# Recognition of a CdiA nuclease domain by an antibody Fv

The target is a Capnocytophaga protein containing a tRNA nuclease CdiA C-terminal domain. Its site spans helix, strand and loop, with hydrophobic side chains lying among arginines and a lysine.

Target sequence: MEENTTDHKISSLKERYHGITFSVLYESPNGGLVERFNQGVQGKKEKYKNIEALKILADSGRQYRLLPLIQDGEKNPDAFNLHTEKYVDIKVGESNNGKNIIQGALKEANRQGVAEVIIHFTQELTSNREVYDALKATFKLKRAEKIQEITIITHRNRIIAFKTDRLK

Starting Fv: VH: QVQLVQSGAEVKKPGASVKVSCKASGYTDDDYVIHWVRQAPGQGLEWIGEFYVFFGKTNYNEKFKSKATMTVDTSTNTAYMELSSLRSEDTAVYYCASSDALSADGGFAYWGQGTLVTVSS VL: DIQMTQSPSSLSASVGDRVTITCSASSSVGYSYWYQQKPGKAPKLLIYDTSKLQSGVPSRFSGSGSGTDYTFTISSLQPEDIATYYCQQPRYVPITFGQGTKVEIK

Co-folded model of the target and the binder:
Amino acid sequence: MEENTTDHKISSLKERYHGITFSVLYESPNGGLVERFNQGVQGKKEKYKNIEALKILADSGRQYRLLPLIQDGEKNPDAFNLHTEKYVDIKVGESNNGKNIIQGALKEANRQGVAEVIIHFTQELTSNREVYDALKATFKLKRAEKIQEITIITHRNRIIAFKTDRLK
Amino acid sequence: QVQLVQSGAEVKKPGASVKVSCKASGYTDDDYVIHWVRQAPGQGLEWIGEFYVFFGKTNYNEKFKSKATMTVDTSTNTAYMELSSLRSEDTAVYYCASSDALSADGGFAYWGQGTLVTVSS
Amino acid sequence: DIQMTQSPSSLSASVGDRVTITCSASSSVGYSYWYQQKPGKAPKLLIYDTSKLQSGVPSRFSGSGSGTDYTFTISSLQPEDIATYYCQQPRYVPITFGQGTKVEIK
């Protein structure tokens, strides 16, 4: 039996982003990596904030590829995880309202149909309990069923990554 | 008010295992982190690892990764640390401590009373 | 691993003296915590986020610093301050403590 899962996923990525090359934007000493497209533009999201979040994760050994907008009528995820081979949405929260940040991030990521979400809290939150409550409510109400993994970066750059199955 | 109450002192022979418990009371939810810290006689504090209760996530000090196993029973709010293949240099007081998982600082605001584990032949 | 080196390792001072303990990190940690431990007792958090006092901690305790260099001060030493003091970097795994500073009264 021929195993072709990795080649198939690579082929699918190559088809949508045909003609787009990628360069290393950041490489960490422990093998983490951030790549960026050489052609095209990102959407309206702040590119520096997404890059900073990915650099923090790359310092932990993770590898990501920032993706350009493709004007083909389909959704445009922010990044691709090179280890898991899954699309990623990134939310950089600049307010201290953790509930709103969680709800907005998970709603958008679920609409995008991505399996992974990165949420970066850039400020100390007014209530950590509201974050836990929003996570529980979102999954109890089945509002983010496509999301398989959430990575939180705290405002002091602590990294907490977990599978969503314990919330379902 | 939060309290951490640990199991009593243990005397073990080399090669044995021990399981220390830490019962957390006063938490209304699972939004805390349990840390384990050891202090050998006359020595400083050494962090063993942490368990993020809400997320089910563990981080170990690599030095202790083959020695210690941390678990939490959320139905009883009791954290456990099992130490395997005990040696005389594992003789220490073992503390549990707790912090908020998403607080920027993770300060160890609450501590158990400590559990003396003595390993002698 | 980030090493936290305290100085001095021990000191002896009179009641009312100003006591200063330093903590140096082997690489930048951004913030530090301070704990007090009395003999036979668990450590007690005094200072978090470099300079913020934990609830119920007397105002004679203070902290400061940034990057790699952190300072803990007792502005007027009291008899009940006899203890060993530890700094901590809580940011990077493994979380590490300084080796401790034993404070005694003359």

All structures here are models, and their effects on binding are computed rather than measured. Numbering runs sequentially along each chain, without an antibody scheme. Each variant is built from, and compared with, the incumbent, the best design so far.

At the start, heavy-chain Phe54, Phe55 and Leu102 gather around target Tyr132. Heavy-chain Glu50 pairs with target Arg158, and light-chain Asp49 with target Arg156.

## 1. Heavy-chain p.Ser99Glu and p.Leu102Phe

Predicted binding after these edits is far worse than that of the incumbent. In CDR-H3, Ser99 has no steady partner, while Leu102 rests against target Asn128, Val131 and Tyr132. The variant cannot be placed reliably, so its contacts are unknown. This version of the loop may not accommodate the added charge and bulk.

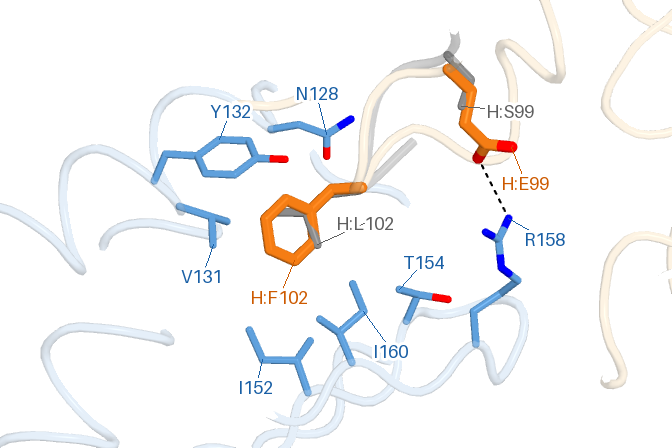
Heavy-chain p.Leu102Phe and p.Ser99Glu near target Tyr132 and Arg158, with old side chains gray, new ones orange and target residues blue. In every panel, a dashed line is a polar contact in that particular model; the text goes by what most predictions agree on, which may be fewer bonds.

## 2. Heavy-chain p.Asp30Leu and p.Tyr52Val

For complex formation, this pair brings a large predicted loss. Asp30 in CDR-H1 forms a salt bridge with target Lys136, and Tyr52 in CDR-H2 hydrogen-bonds to target Arg158 while covering Ile160. Neither aliphatic replacement can supply those polar interactions, a plausible cause, although no dependable complex emerges to confirm it.

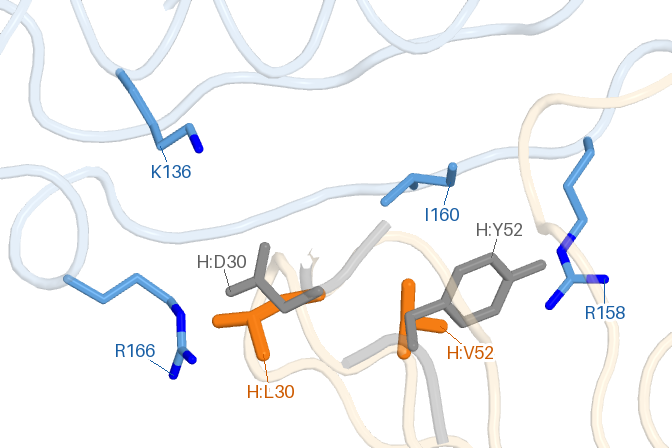
Heavy-chain p.Tyr52Val and p.Asp30Leu with target Lys136, Arg158 and Ile160.

## 3. Heavy-chain p.Gly56Ser and p.Leu102Ala; light-chain p.Pro90Tyr and p.Arg91Lys

The computed consequence is greatly weakened binding. In the incumbent, CDR-L3 Pro90 and Arg91 hydrogen-bond through their backbones to target Arg158, and CDR-H2 Gly56 grazes target Arg166. Alanine also removes most of the side chain that heavy-chain Leu102 lays against the target helix. The variant's orientation is uncertain, and no single edit can be blamed.

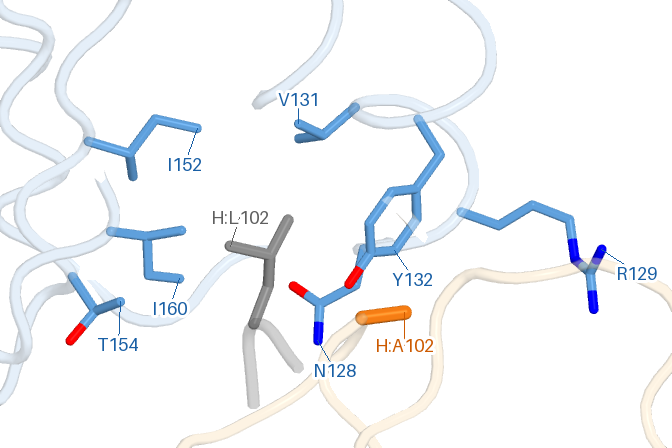
Heavy-chain p.Leu102Ala, superimposed on the earlier pose, near target Asn128, Val131 and Tyr132.

## 4. Heavy-chain p.Ala101Leu; light-chain p.Tyr92Phe

Modelled binding is on par with that of the incumbent, which stays. In CDR-H3, Leu101 settles against target Tyr132 and Ile160, which alanine only brushes. In CDR-L3, Phe92 reaches target Asp59, where tyrosine has no lasting contact, and Arg91 gains a salt bridge to the same residue. Losses may offset these gains: heavy-chain Phe55 leaves target Tyr132 and Ile152, and light-chain Arg91 loses its backbone bond to target Arg158.

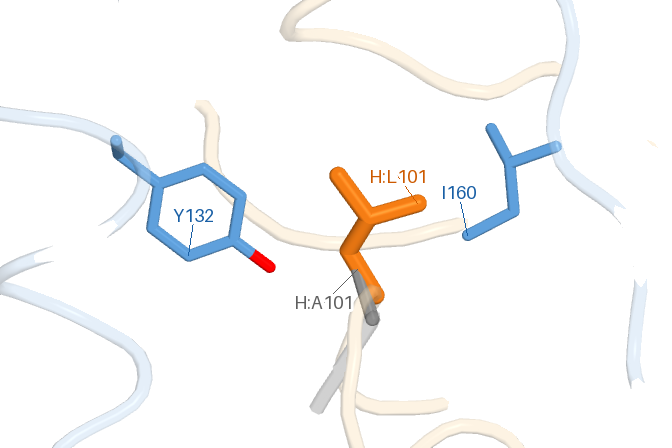
Heavy-chain p.Ala101Leu beside target Tyr132 and Ile160.

## 5. Heavy-chain p.Phe55Val and p.Gly56Leu

These CDR-H2 edits carry a large loss in predicted complex formation. Heavy-chain Phe55 covers a hydrophobic patch of target Tyr132, Ile152, Ile160 and Phe162. Valine is probably too short to span it, and leucine may restrict the backbone where glycine approaches target Arg166. The modelled complex is too uncertain to separate these explanations.

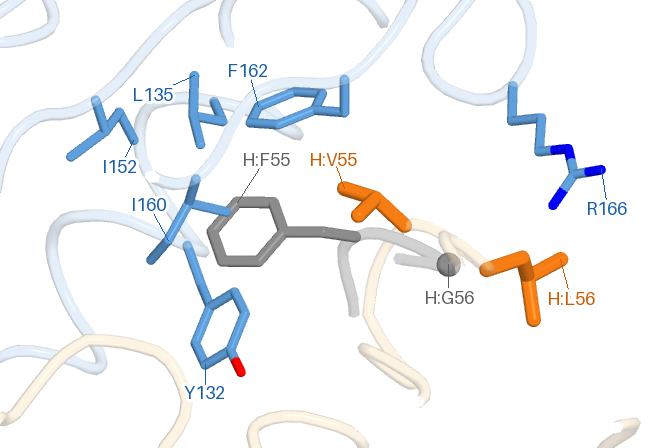
Heavy-chain p.Phe55Val and p.Gly56Leu with target Tyr132, Ile160, Phe162 and Arg166.

## 6. Heavy-chain p.Tyr52Thr, p.Phe54Leu and p.Asp105Ala; light-chain p.Tyr31His

The expected result is much weaker binding. Heavy-chain Phe54 ordinarily lies among target Tyr132, Leu135, Lys136 and Leu167, heavy-chain Tyr52 meets target Arg158 and Ile160, and light-chain Tyr31 leans on target Arg156. Heavy-chain Asp105 has no stable partner. Shrinking several aromatic residues together may remove too much contact surface, though no trustworthy arrangement is available to inspect.

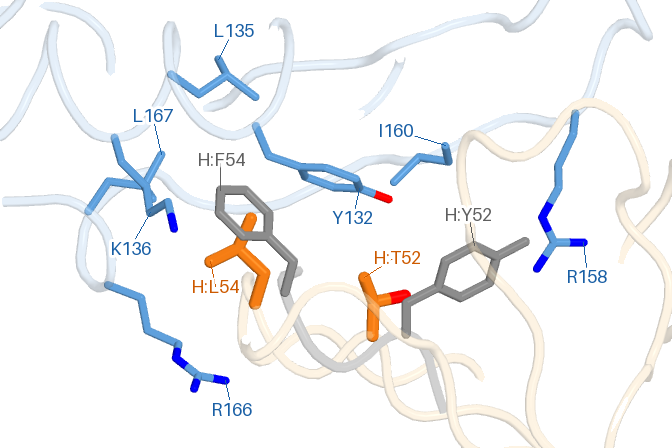
Heavy-chain p.Phe54Leu and p.Tyr52Thr with target Tyr132, Leu135, Arg158 and Ile160.

## 7. Heavy-chain p.Asp29Thr; light-chain p.Tyr92Phe

Predicted binding is better than the incumbent's, and both edits are carried forward. In CDR-H1, Thr29 trades salt bridges with target Arg129 and Lys136 for simple contact with Arg129. Light-chain Phe92 only skims target Asp59, but its neighbour Arg91 now pairs with that aspartate and lies against target Asn157. The same salt bridge accompanies p.Tyr92Phe in variant 4, suggesting an indirect benefit, though neither edit is tested alone.

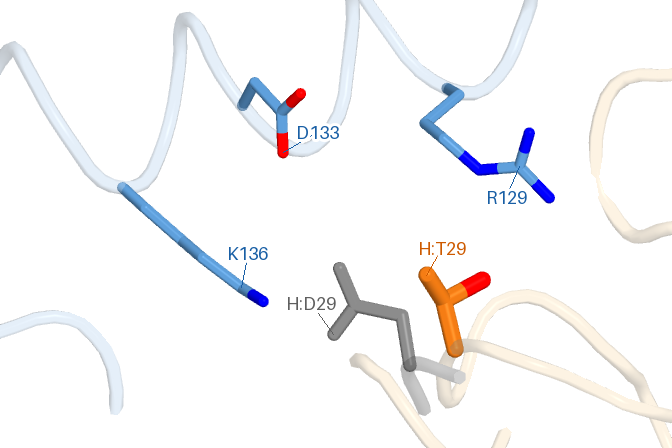
Heavy-chain p.Asp29Thr near target Arg129, Asp133 and Lys136.

## 8. Heavy-chain p.Asp100Leu and p.Gly106Ser

The computed effect on complex formation is a gain, making this variant the incumbent. Heavy-chain Asp100's hydrogen bond to target Asn128 disappears, and neither new CDR-H3 residue engages the target steadily. Heavy-chain Val53 recovers a backbone bond to target Arg166 that was lost in variant 7. These contacts hardly explain the gain, which may reflect a change in loop shape or charge.

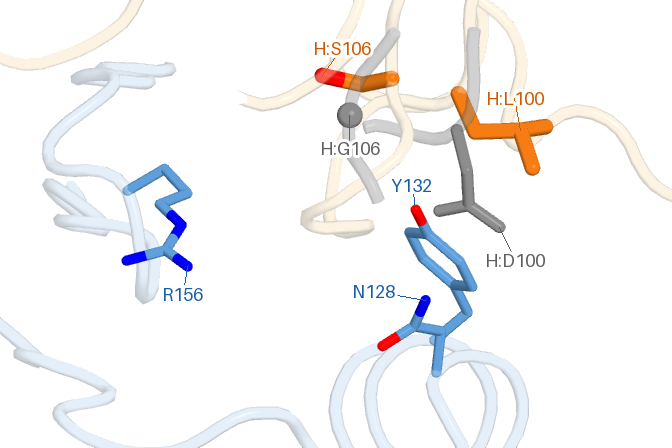
Heavy-chain p.Asp100Leu and p.Gly106Ser with target Asn128, Tyr132 and Arg156.

## 9. Heavy-chain p.Asn59Leu; light-chain p.Tyr31Ile, p.Arg91Phe and p.Phe92Leu

Together these edits sharply weaken predicted binding. Light-chain Phe91 touches target Arg156 and Asn157 but cannot replace arginine's salt bridge to target Asp59, and light-chain Leu92 loses contact with that aspartate too. Light-chain Ile31 still meets target Arg156, while heavy-chain position 59 remains peripheral. Loss of the CDR-L3 hold on target Asp59 is a reasonable, though unisolated, explanation.

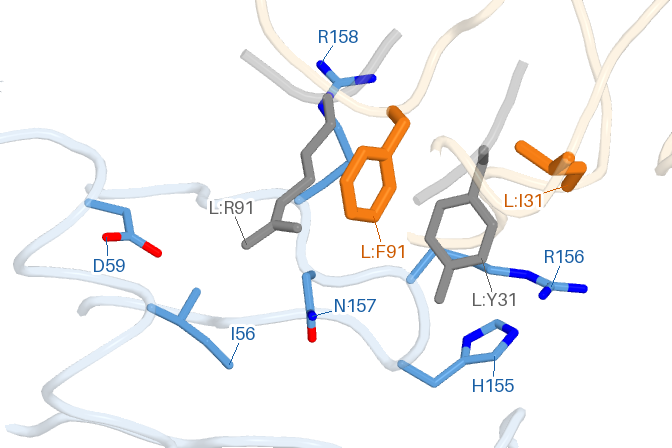
Light-chain p.Arg91Phe and p.Tyr31Ile with target Asp59, Arg156 and Asn157.

## 10. Heavy-chain p.Val53Pro, p.Gly56Arg and p.Ala101Met; light-chain p.Ile95Ala

Binding is expected to be far worse than the incumbent's. Heavy-chain Val53 bonds through its backbone to target Arg166, while the other replaced residues make only glancing contacts. Proline may distort CDR-H2, and the new arginine may repel target Arg166. With no credible placement for the variant, both ideas remain conjecture.

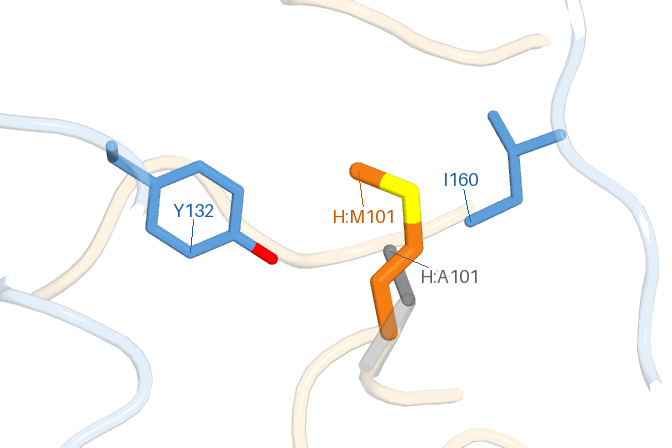
Heavy-chain p.Ala101Met, superimposed on the earlier pose, beside target Tyr132 and Ile160.

## 11. Heavy-chain p.Phe54Leu; light-chain p.Tyr31Asn

This pair produces a loss in modelled complex formation. Heavy-chain Leu54 keeps target Tyr132 but no longer reaches Leu135, Lys136 or Leu167, and its backbone bond to target Arg166 is gone. Heavy-chain Phe55 slips off target Ile160, while CDR-L1 Asn31 scarcely reaches target Arg156. Both edited positions appear to benefit from a broad ring, but their shares of the loss are unknown.

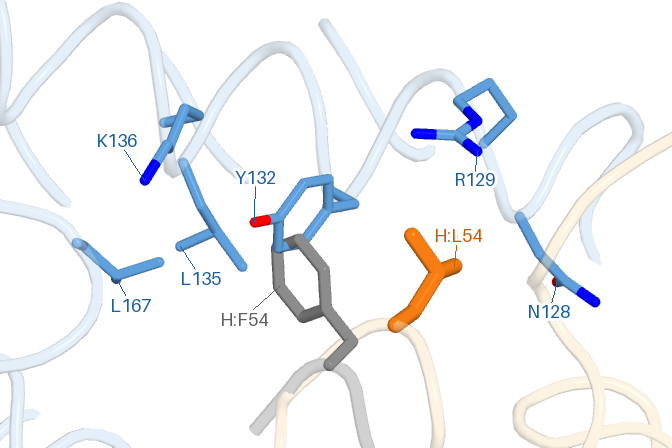
Heavy-chain p.Phe54Leu among target Tyr132, Leu135, Lys136 and Leu167.

## 12. Heavy-chain p.Gly56Asp and p.Ala101Leu

The predicted consequence is weakened binding. Heavy-chain Asp56 forms a salt bridge with target Arg166, and heavy-chain Leu101 presses against target Tyr132. However, CDR-H2 loses both the Val53 backbone bond to target Arg166 and the Phe55 contact with target Ile152. Glycine may permit a loop shape worth more than the new charge pair.

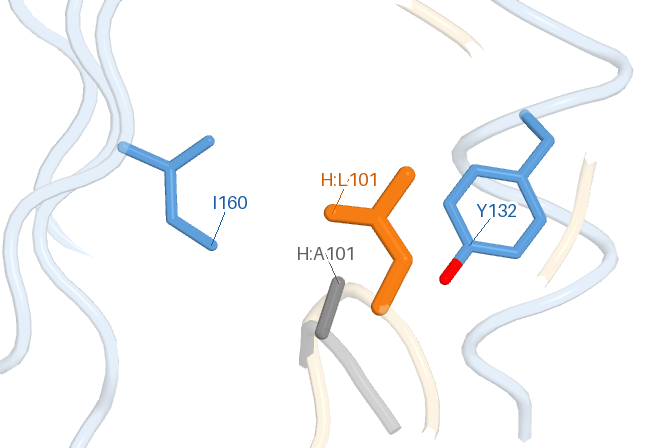
Heavy-chain p.Ala101Leu with target Tyr132 and Ile160.

## 13. Heavy-chain p.Thr29Asp, p.Ser99Glu, p.Ala101Leu and p.Leu102Phe

Computed binding is better than the incumbent's, and all four edits are kept. In CDR-H3, Glu99 pairs with target Arg158, while Leu101 contacts target Ile160 and makes backbone bonds to target Asn128 and Arg156. Heavy-chain Phe102 retains leucine's partners and extends to target Phe121, Leu125, Ile152 and Thr154, a largely nonpolar surface suited to a ring. Restored heavy-chain Asp29 regains its salt bridges, despite lying near the like charge of target Asp133.

The edits at heavy-chain positions 99 and 102 are those that fare badly in variant 1. Here they have Leu100, Leu101 and Ser106 as loop neighbours, along with light-chain Phe92, so their value appears to depend on that setting.

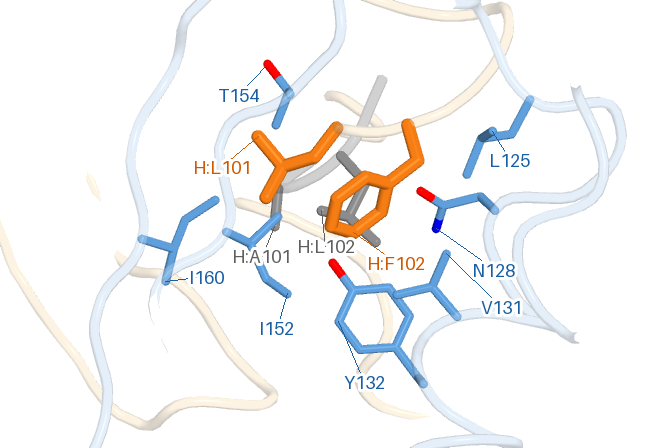
Heavy-chain p.Leu102Phe and p.Ala101Leu with target Leu125, Asn128, Tyr132, Ile152 and Ile160.

## 14. Heavy-chain p.Glu99Asp and p.Phe102Gln

For complex formation, the prediction is a large loss. Heavy-chain Asp99 keeps the charge but loses the salt bridge to target Arg158, perhaps because it is a methylene shorter. Heavy-chain Gln102 touches only target Asn128, and its polar amide seems a poor match for the hydrophobic surface that phenylalanine covers.

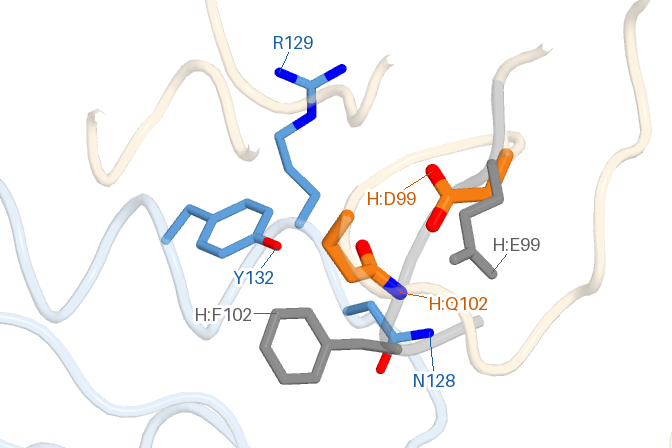
Heavy-chain p.Phe102Gln and p.Glu99Asp near target Asn128, Arg129 and Tyr132, with the old binder superimposed on the new pose.

## 15. Heavy-chain p.Asp31Glu and p.Tyr52Leu

These edits roughly preserve predicted binding, and the incumbent stays. In CDR-H1, Glu31 meets target Asn128 and Tyr132 just as aspartate does. Heavy-chain Leu52 keeps target Ile160 but gives up the hydrogen bond to target Arg158. That bond seems dispensable here, possibly because heavy-chain Glu50 and Glu99 already engage the arginine.

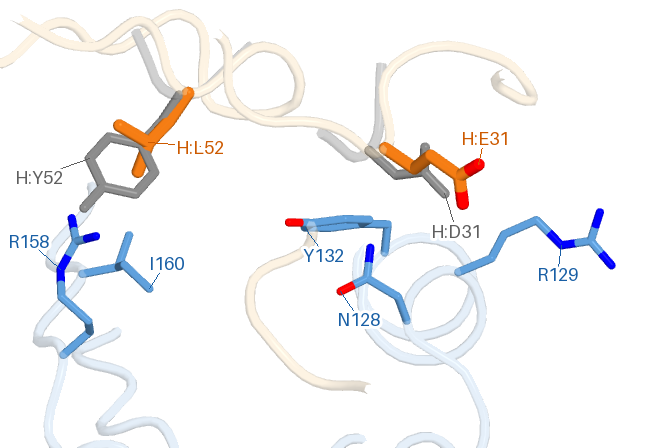
Heavy-chain p.Asp31Glu and p.Tyr52Leu with target Asn128, Tyr132, Arg158 and Ile160.

## What the target asks of a binder

The best design is variant 13, with predicted binding far better than at the start. It carries heavy-chain p.Ser99Glu, p.Asp100Leu, p.Ala101Leu, p.Leu102Phe and p.Gly106Ser, plus light-chain p.Tyr92Phe.

Final Fv: VH: QVQLVQSGAEVKKPGASVKVSCKASGYTDDDYVIHWVRQAPGQGLEWIGEFYVFFGKTNYNEKFKSKATMTVDTSTNTAYMELSSLRSEDTAVYYCASELLFSADSGFAYWGQGTLVTVSS VL: DIQMTQSPSSLSASVGDRVTITCSASSSVGYSYWYQQKPGKAPKLLIYDTSKLQSGVPSRFSGSGSGTDYTFTISSLQPEDIATYYCQQPRFVPITFGQGTKVEIK

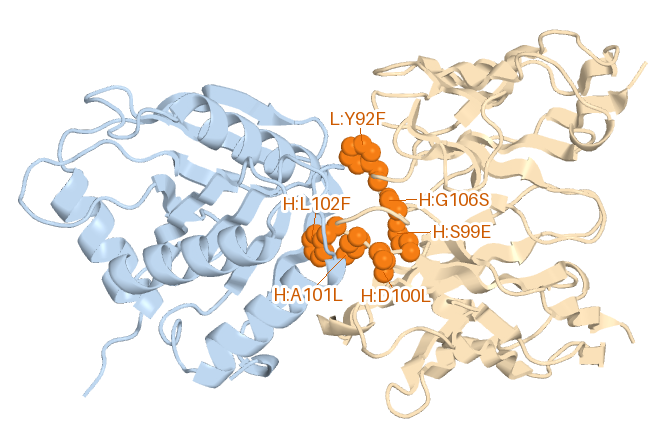
The final complex, with the target pale blue, the binder pale orange and side chains that differ from the start as orange spheres.

The predictions favor an aromatic centre, with heavy-chain Phe54, Phe55 and Phe102 covering the hydrophobic surface around target Tyr132. Heavy-chain Leu101 and Tyr52 add contact with target Ile160. Leucine appears tolerable in place of that tyrosine, whereas variants with valine or threonine fare badly.

Around this centre, the models favor complementary charges with sufficient reach: heavy-chain Glu50 and Glu99 for target Arg158, light-chain Asp49 for target Arg156, and light-chain Arg91, beside Phe92, for target Asp59. The charge at heavy-chain position 29 seems negotiable.

The predictions disfavor shrinking the central phenylalanines or replacing heavy-chain Gly56, light-chain Tyr31 or light-chain Arg91, although each warning rests on combined edits. They also favor treating CDR-H3 as a unit, since Glu99 and Phe102 accompany a gain only when the loop around them has also changed.